Substitutions in a minibinder against a YdhG-like domain-containing protein

The site on this YdhG-like domain-containing protein posed a problem of mixed chemistry. An N-terminal loop rich in lysine and glutamate led into an arginine-rich helix, with a few nonpolar side chains set among the charges. A binder had to cover those side chains while leaving the charged groups with either partners or access to water.

Target sequence: MAEKKTKAEETFTAEERQAMKEAAAERRRASKKMSAEELEAEVLAKISAMAAADRKIGEGLHALVKKIAPQLQAKTWYGMPAYNLDGKSVVFFQDAGKFKVRYSTLGFNDSAKLDDGNLWPTSFAILDWNKEIEAQVAELIKRAVA

Starting binder sequence: SDADLEMWEFAFELENGNTVYFLAVLDKSVNGLAYYLVRVKDADGNTIRQFYAEREGFRDEREAEEAAREIIRELVQ

This is the structural model for those sequences.
Amino acid sequence: MAEKKTKAEETFTAEERQAMKEAAAERRRASKKMSAEELEAEVLAKISAMAAADRKIGEGLHALVKKIAPQLQAKTWYGMPAYNLDGKSVVFFQDAGKFKVRYSTLGFNDSAKLDDGNLWPTSFAILDWNKEIEAQVAELIKRAVA
Amino acid sequence: SDADLEMWEFAFELENGNTVYFLAVLDKSVNGLAYYLVRVKDADGNTIRQFYAEREGFRDEREAEEAAREIIRELVQ
Repeated sequence: MAEKKTKAEETFTAEERQAMKEAAAERRRASKKMSAEELEAEVLAKISAMAAADRKIGEGLHALVKKIAPQLQAKTWYGMPAYNLDGKSVVFFQDAGKFKVRYSTLGFNDSAKLDDGNLWPTSFAILDWNKEIEAQVAELIKRAVA
Repeated sequence: SDADLEMWEFAFELENGNTVYFLAVLDKSVNGLAYYLVRVKDADGNTIRQFYAEREGFRDEREAEEAAREIIRELVQ
């Protein structure tokens, strides 16, 4: 049975529209053969521009990834900090301030190896960065890239 | 630049009462690459699924809409 086209009443936010434009810009920059250091610098620039609470989380995540999963390449994904394996974004950080939502998100994409039976979480609300959160996130990242 | 981007919204109502919304961006400067944000809402208006997709090889709104229909067919398989 064919789907029926209907009136496009869904309102995508200005922030979501901007994220889509950033994805296009990111693809254009990739054609310039940017170095790993240049790609990482873009991620760090995004983190540094975040509101203080979100920036703390982003900095913690970035440092953790570099320590425990150096095979992941930091690269922006839809204007968000993300960490790629073999060219695919595995995990990303969506800061609450930029997207005007109540909590930041730590998200895992299709390439993350988090399979656990027939149901497993792929998106997490995150409000702070501390030793307990770092340990939990480290476990997730190690599984995601195993 | 933004001048090479075209942006469209599509919506499709499915027989099960769900509606699939698409925000599509076509980058004319890069071989017809389109980026989609896909949002599925149930009959009560709750978002029940959201994801990003990319498709290549088309040049206009009509072709972008057809690719969106293919994404829907994959969802209902």

The binder had 77 residues and met the target with four strands and a helix. Its first strand made backbone hydrogen bonds to target K4 and T6, and the face of its sheet lay over target F12 and M20 and reached target W77 and Y78. Salt bridges surrounded this patch. Each round made one substitution in the running best, which at first was the starting design. All structures and verdicts on binding here were predicted by computation, and none was measured.

Round 1. L75→R replaced a leucine in the binder's helix that had no consistent contact with the target. The variant was more likely to bind, by the model, and became the running best. The arginine found no lasting partner either, while binder A11 lost its packing against target T6 and binder R69 its salt bridge to target E3. The contacts in this round did not explain the gain.

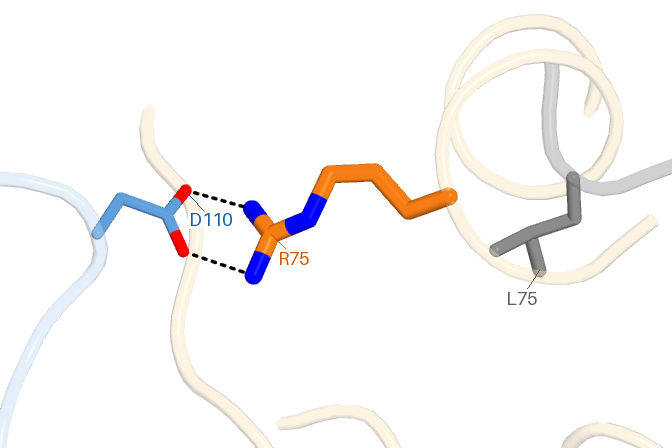
Binder L75→R near target D110, with the old side chain in gray, the new one in orange and the target residue in blue. Here and below, any dashes link polar atoms that lie close in one sampled model; a bond that most other predictions lack is treated as absent in the text.

Round 2. D27→Y put an aromatic ring on binder strand 2, where the aspartate had formed a salt bridge with target R28. The calculation strongly disfavored it, and D27 stayed. The variant could not be placed on the target with confidence. Losing the charge opposite the arginine was a likely cause, possibly compounded by the bulk of the ring.

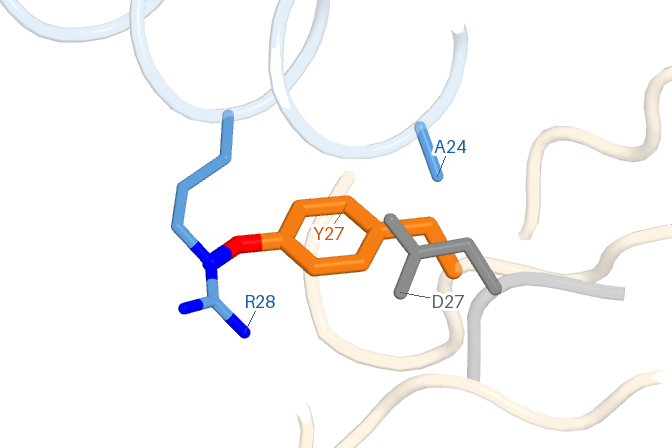
Binder D27→Y with target A24 and R28.

Round 3. D27→E lengthened the same partner of target R28 by one methylene and kept its charge. By the model, this design was less likely to bind, and it was set aside. The glutamate still paired with R28 and also lay against it, but binder S1 and S29 lost their hydrogen bonds to that arginine. Charge alone therefore seemed insufficient: the shorter aspartate probably held R28 where its other partners could reach it.

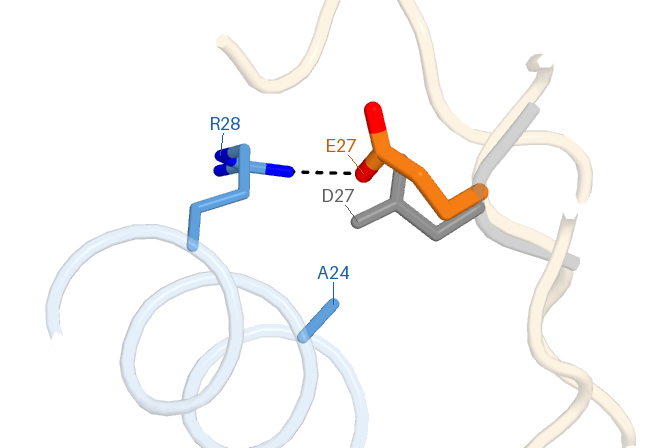
Binder D27→E beside target A24 and R28.

Round 4. E54→M removed a carboxylate from binder strand 4 that only grazed target R27 and Y78 in the running best. The variant was far less likely to bind, by the model, and was dropped. No reliable arrangement of the complex emerged. Such faint contacts did not account for so large an effect, although E54 had paired with R27 in the starting design, and its negative charge may still have mattered there.

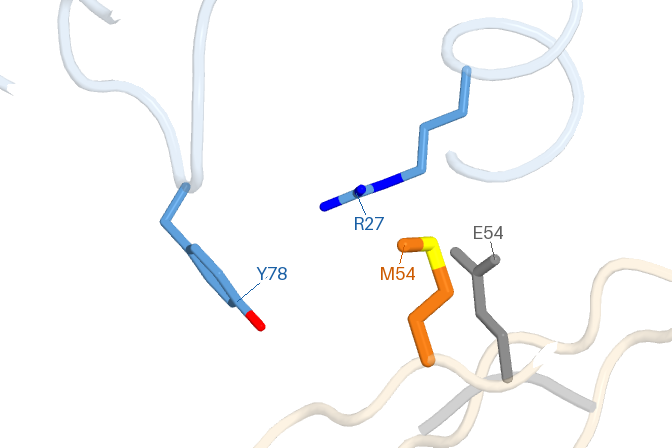
Binder E54→M with target R27 and Y78.

Round 5. E9→F changed the glutamate on binder strand 1 that formed a salt bridge with target R17. The calculation had no real preference, so the glutamate remained. The new ring rested against target A8, E9, F12 and R17. Meanwhile, binder A11 lost its backbone hydrogen bond to target T6, and binder F12 came away from target E3 and K4. The added packing plausibly just offset the lost salt bridge and loop contacts.

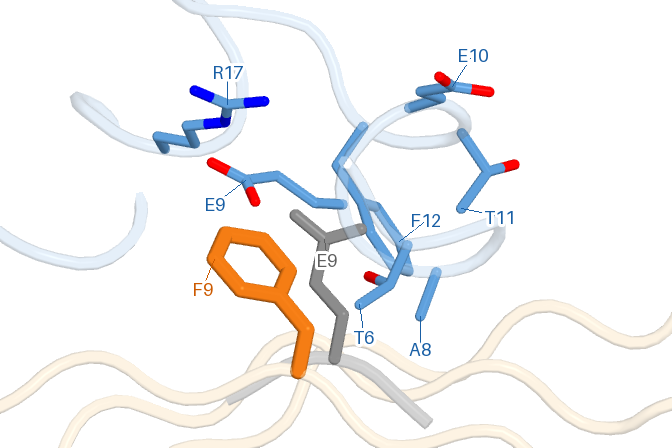
Binder E9→F among target residues including A8, E9, F12 and R17.

Round 6. Y52→P replaced the tyrosine on binder strand 4 that nestled against target M20, W77 and Y78. This was heavily disfavored by the calculation and went no further. The model gave no trustworthy placement for the variant. Proline removed a broad packing surface and, with its constrained backbone and missing amide hydrogen, may also have distorted the strand. The round could not separate these effects.

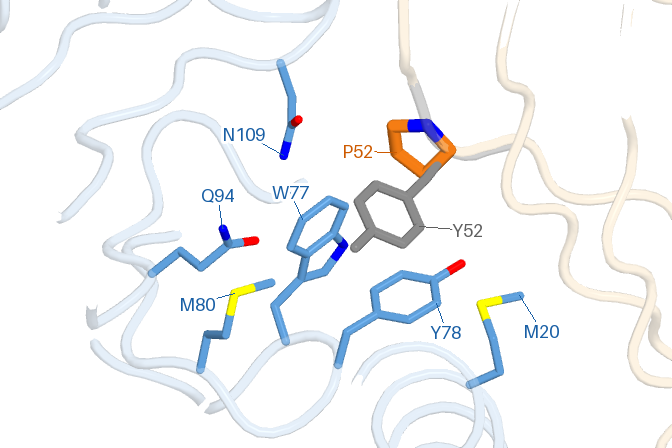
Binder Y52→P laid onto the earlier design's pose, with target residues including M20, W77 and Y78.

Round 7. E13→L altered a residue on binder strand 1 that touched target T6 and shared a backbone hydrogen bond with target K4. Predicted binding was essentially unchanged, and E13 was kept. The leucine lay against target K5, and its backbone bonded to target E3 instead. The target's loop seemed able to adjust, and main-chain pairing apparently did not require glutamate here.

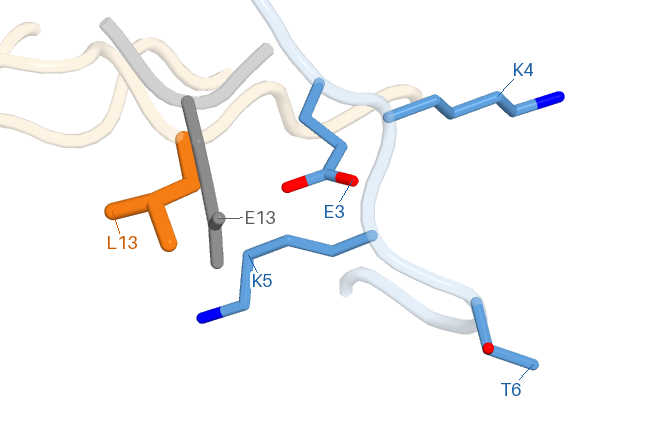
Binder E13→L alongside target E3, K4, K5 and T6.

Round 8. E54→F returned to the binder glutamate that lightly brushed target R27 and Y78, this time with an aromatic side chain. The calculation disfavored it by a wide margin, leaving E54 in place. As with methionine, the complex could not be modelled confidently. That a flexible and a rigid nonpolar residue fared alike suggested a need for polarity or negative charge at this position.

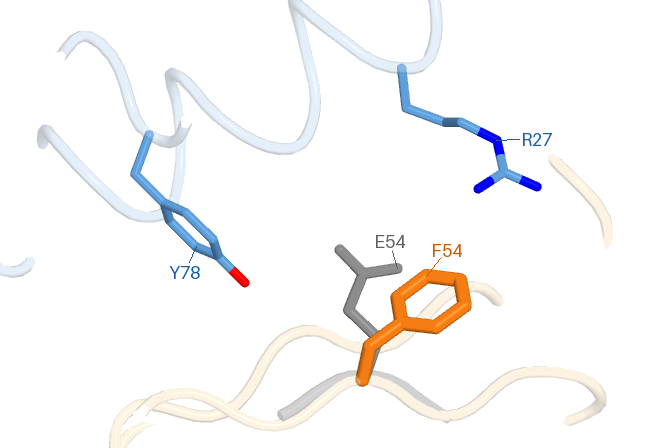
Binder E54→F laid onto the earlier design's pose, with target R27 and Y78.

Round 9. L5→A shortened a side chain on binder strand 1 that leaned on target K21 and A24. The model judged the variant less likely to bind, and the leucine was retained. Alanine made no persistent contact, and binder S1 lost its hydrogen bond to target R28. Along the target's loop, binder A11 switched its backbone partner from T6 to K5, and binder F12 traded K5 for A2. The leucine's reach may have helped keep the sheet aligned on the target.

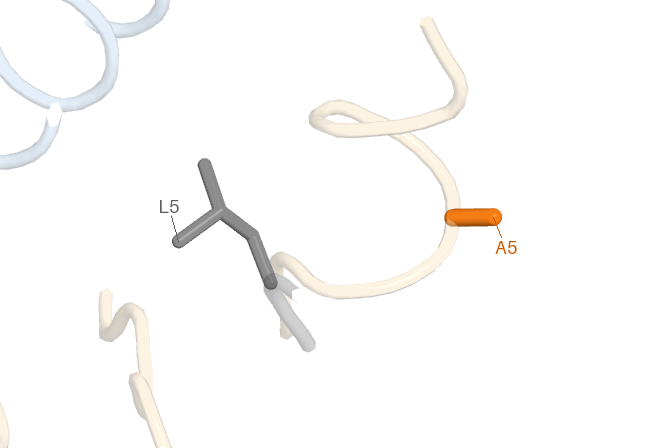
Binder L5→A, with the old binder laid onto the new pose and no target residue near enough to draw.

Round 10. L37→Y enlarged the residue on binder strand 3 that sat against target F12, E16 and M20. It was disfavored by the calculation and was not carried forward. Tyrosine touched the same target residues, so the contacts offered no clear explanation. A larger, flatter side chain with a hydroxyl perhaps fitted this mostly nonpolar patch less comfortably than leucine.

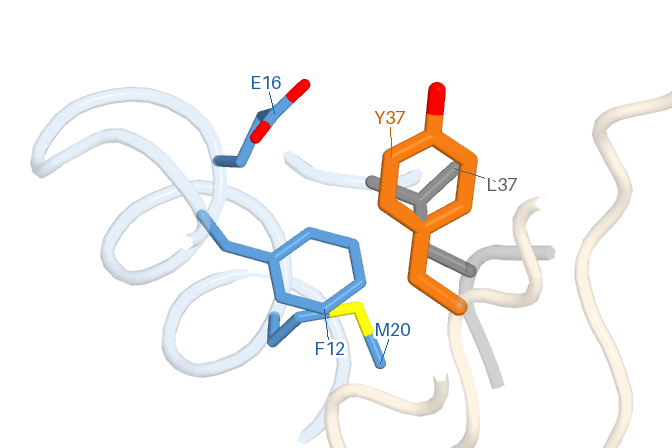
Binder L37→Y with target F12, E16 and M20.

Round 11. E15→I placed a branched hydrocarbon in a binder loop, where glutamate had rested against target M1 and A2. The design was about as likely to bind as before, by the model, and the running best stood. Isoleucine only skimmed M1, while binder A11 regained its packing against target T6. Contact with the very tip of the target appeared to contribute little.

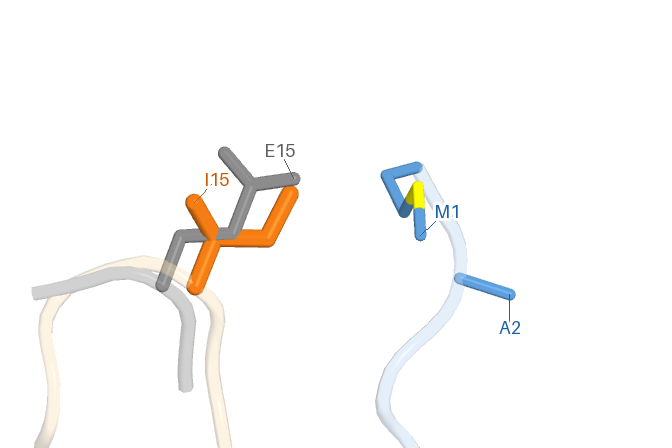
Binder E15→I near target M1 and A2.

Round 12. V25→L added a carbon to the side chain on binder strand 2 that touched target M20. The calculation favored this variant, which became the running best, carrying both R75 and L25. Leucine kept the M20 contact and extended to target K21, although binder L5 lost touch with target A24. The longer aliphatic chain probably filled the space against the target helix better, using the hydrocarbon stem of the lysine as a packing surface.

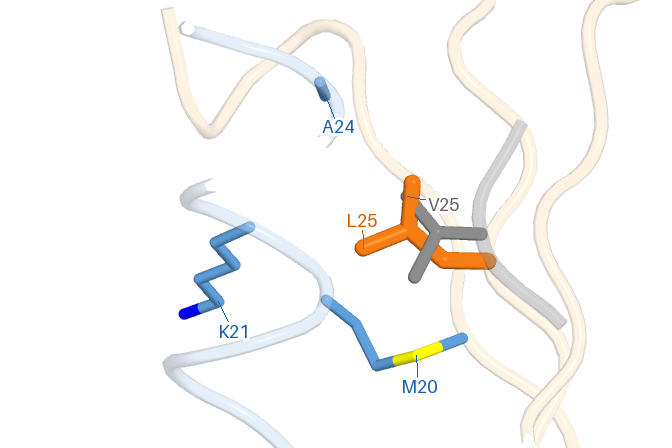
Binder V25→L with target M20, K21 and A24.

Round 13. F22→L exchanged a ring for an aliphatic group on binder strand 2, at a position in only marginal contact with target F12. The model rated the two designs about equal, and F22 stayed. Leucine was just as peripheral, and binder K41 gained packing against target E10. Since side chains alternate along a strand, and binder Y21 and L23 faced the target, position 22 probably pointed mostly away.

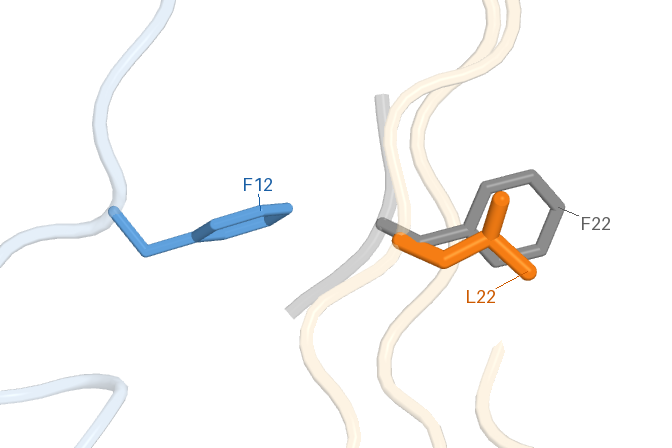
Binder F22→L near target F12.

Round 14. R39→N took away an arginine on binder strand 3 that formed salt bridges with target E10 and E16 and lay against target F12. The predicted likelihood of binding hardly moved, and the substitution was not adopted. Asparagine kept only the F12 contact. The salt bridges may have offered little net benefit, as often happens when the same charges can be well hydrated apart.

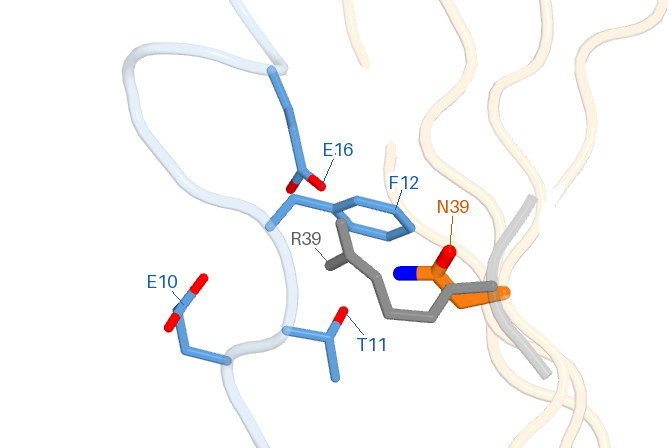
Binder R39→N with target E10, T11, F12 and E16.

Round 15. E15→W revisited the binder loop glutamate, which now touched target M1 and hydrogen-bonded to its backbone. Tryptophan was neither favored nor disfavored by the calculation, so E15 remained. Both the packing and the hydrogen bond moved to target A2. Together with the isoleucine result, this suggested a pliable target terminus that accommodated very different side chains without rewarding them.

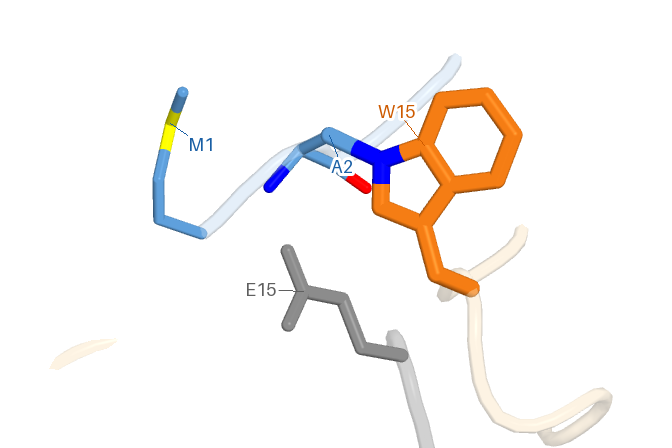
Binder E15→W beside target M1 and A2.

Round 16. L33→Q introduced an amide on binder strand 3, where leucine had lain against target R27. By the model, the new design was more likely to bind, and Q33 joined R75 and L25 in the running best. Glutamine preserved the packing and added a hydrogen bond to R27. Binder V30 also reached that arginine, and binder R69 recovered its salt bridge with target E3. Glutamine likely suited both parts of the arginine, offering methylenes to its stem and an acceptor to its charged head.

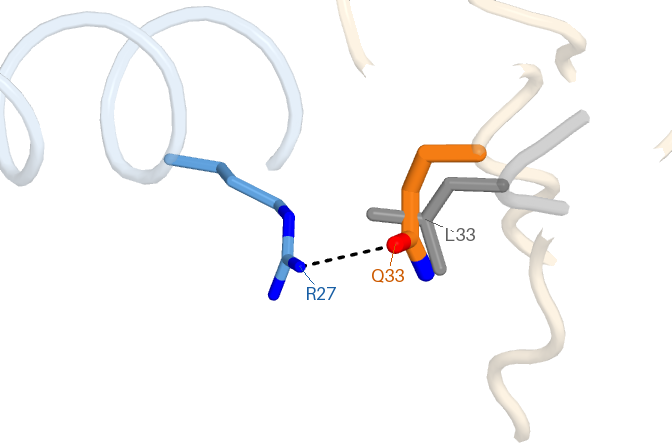
Binder L33→Q with target R27.

Round 17. R39→A cut back to a methyl group the binder arginine that touched target E10 and F12 and paired with target E10 and E16. The calculation showed no appreciable difference, and R39 was kept. Alanine still met target F12. Elsewhere, binder F12 and L14 gained contact with target A2, and target E3 gained a backbone hydrogen bond to binder E13 while losing its salt bridge to binder R69. As with asparagine, the charge at position 39 appeared dispensable.

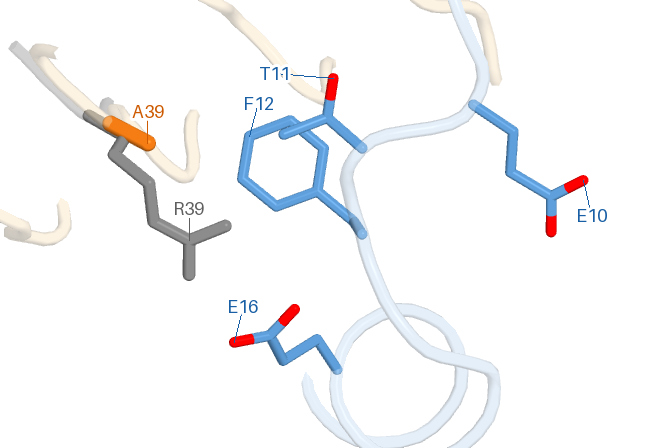
Binder R39→A among target E10, T11, F12 and E16.

Round 18. E65→N neutralized a glutamate in the binder's helix that formed a salt bridge with target K5. Binding was about equally likely, by the model, and the running best did not change. Asparagine scarcely reached K5, and binder V30 slipped off target R27. This ion pair with a loop lysine was probably too exposed or mobile to add much.

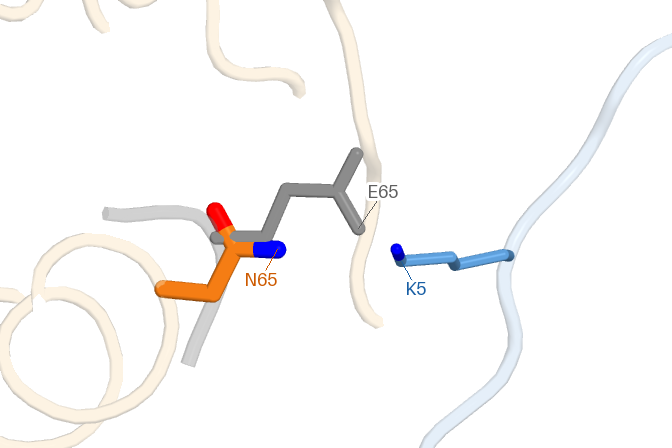
Binder E65→N near target K5.

Round 19. T19→H set an imidazole on binder strand 2, where threonine made only glancing contact with target T6. The calculation was indifferent, and T19 stayed. Histidine did no more than graze T6. Binder E65 gained packing against target K5, while binder E13 and V30 lost theirs against target T6 and R27, respectively. The position seemed too peripheral for this exchange to matter.

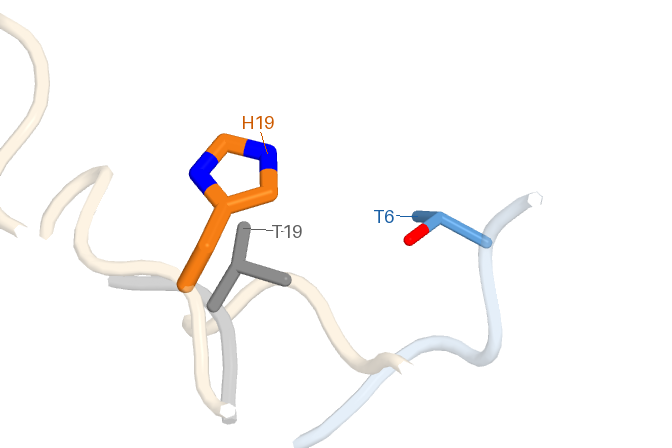
Binder T19→H beside target T6.

The overall best was the design from round 16, carrying L75→R, V25→L and L33→Q. It was far more likely to bind than the starting design, by the model, and its interface was predicted with confidence. In that complex, binder E54 hydrogen-bonded to target Y78, and binder R75 formed a salt bridge with target D110. The latter offered a possible reason for the gain in round 1, though it had not been a consistent contact then.

Final binder sequence: SDADLEMWEFAFELENGNTVYFLALLDKSVNGQAYYLVRVKDADGNTIRQFYAEREGFRDEREAEEAAREIIRERVQ

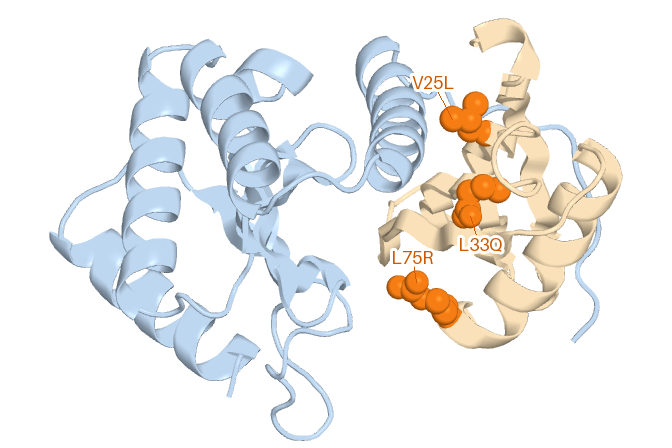
The whole final complex, with the target in pale blue, the binder in pale orange and the substituted binder side chains L25, Q33 and R75 as orange spheres.

Taken together, the predictions favored a sheet that paired its edge with the target's N-terminal loop through binder positions 11 and 13 and covered target F12 and M20 with binder Y21, L23, L25 and L37. Leucine was preferred to valine at 25 and to tyrosine at 37. It was also preferred to alanine at 5, although that residue was not among the final contacts. Binder Y52 extended the packing to target W77 and Y78. Around target R27 and R28, the predictions favored well-fitted polar partners on the binder: a short aspartate at 27, a hydrogen-bonding glutamine at 33 and a glutamate at 54. Arginine was preferred at binder position 75, near target D110.

The binder changes to avoid, by the model, were nonpolar residues at 54, longer or bulkier ones at 27 and proline at 52. The substitutions tried at binder positions 9, 13, 15, 19, 22, 39 and 65 made little difference, even when they removed salt bridges. The calculation mainly rewarded aliphatic packing around target M20 and polar groups of suitable reach near target R27 and R28.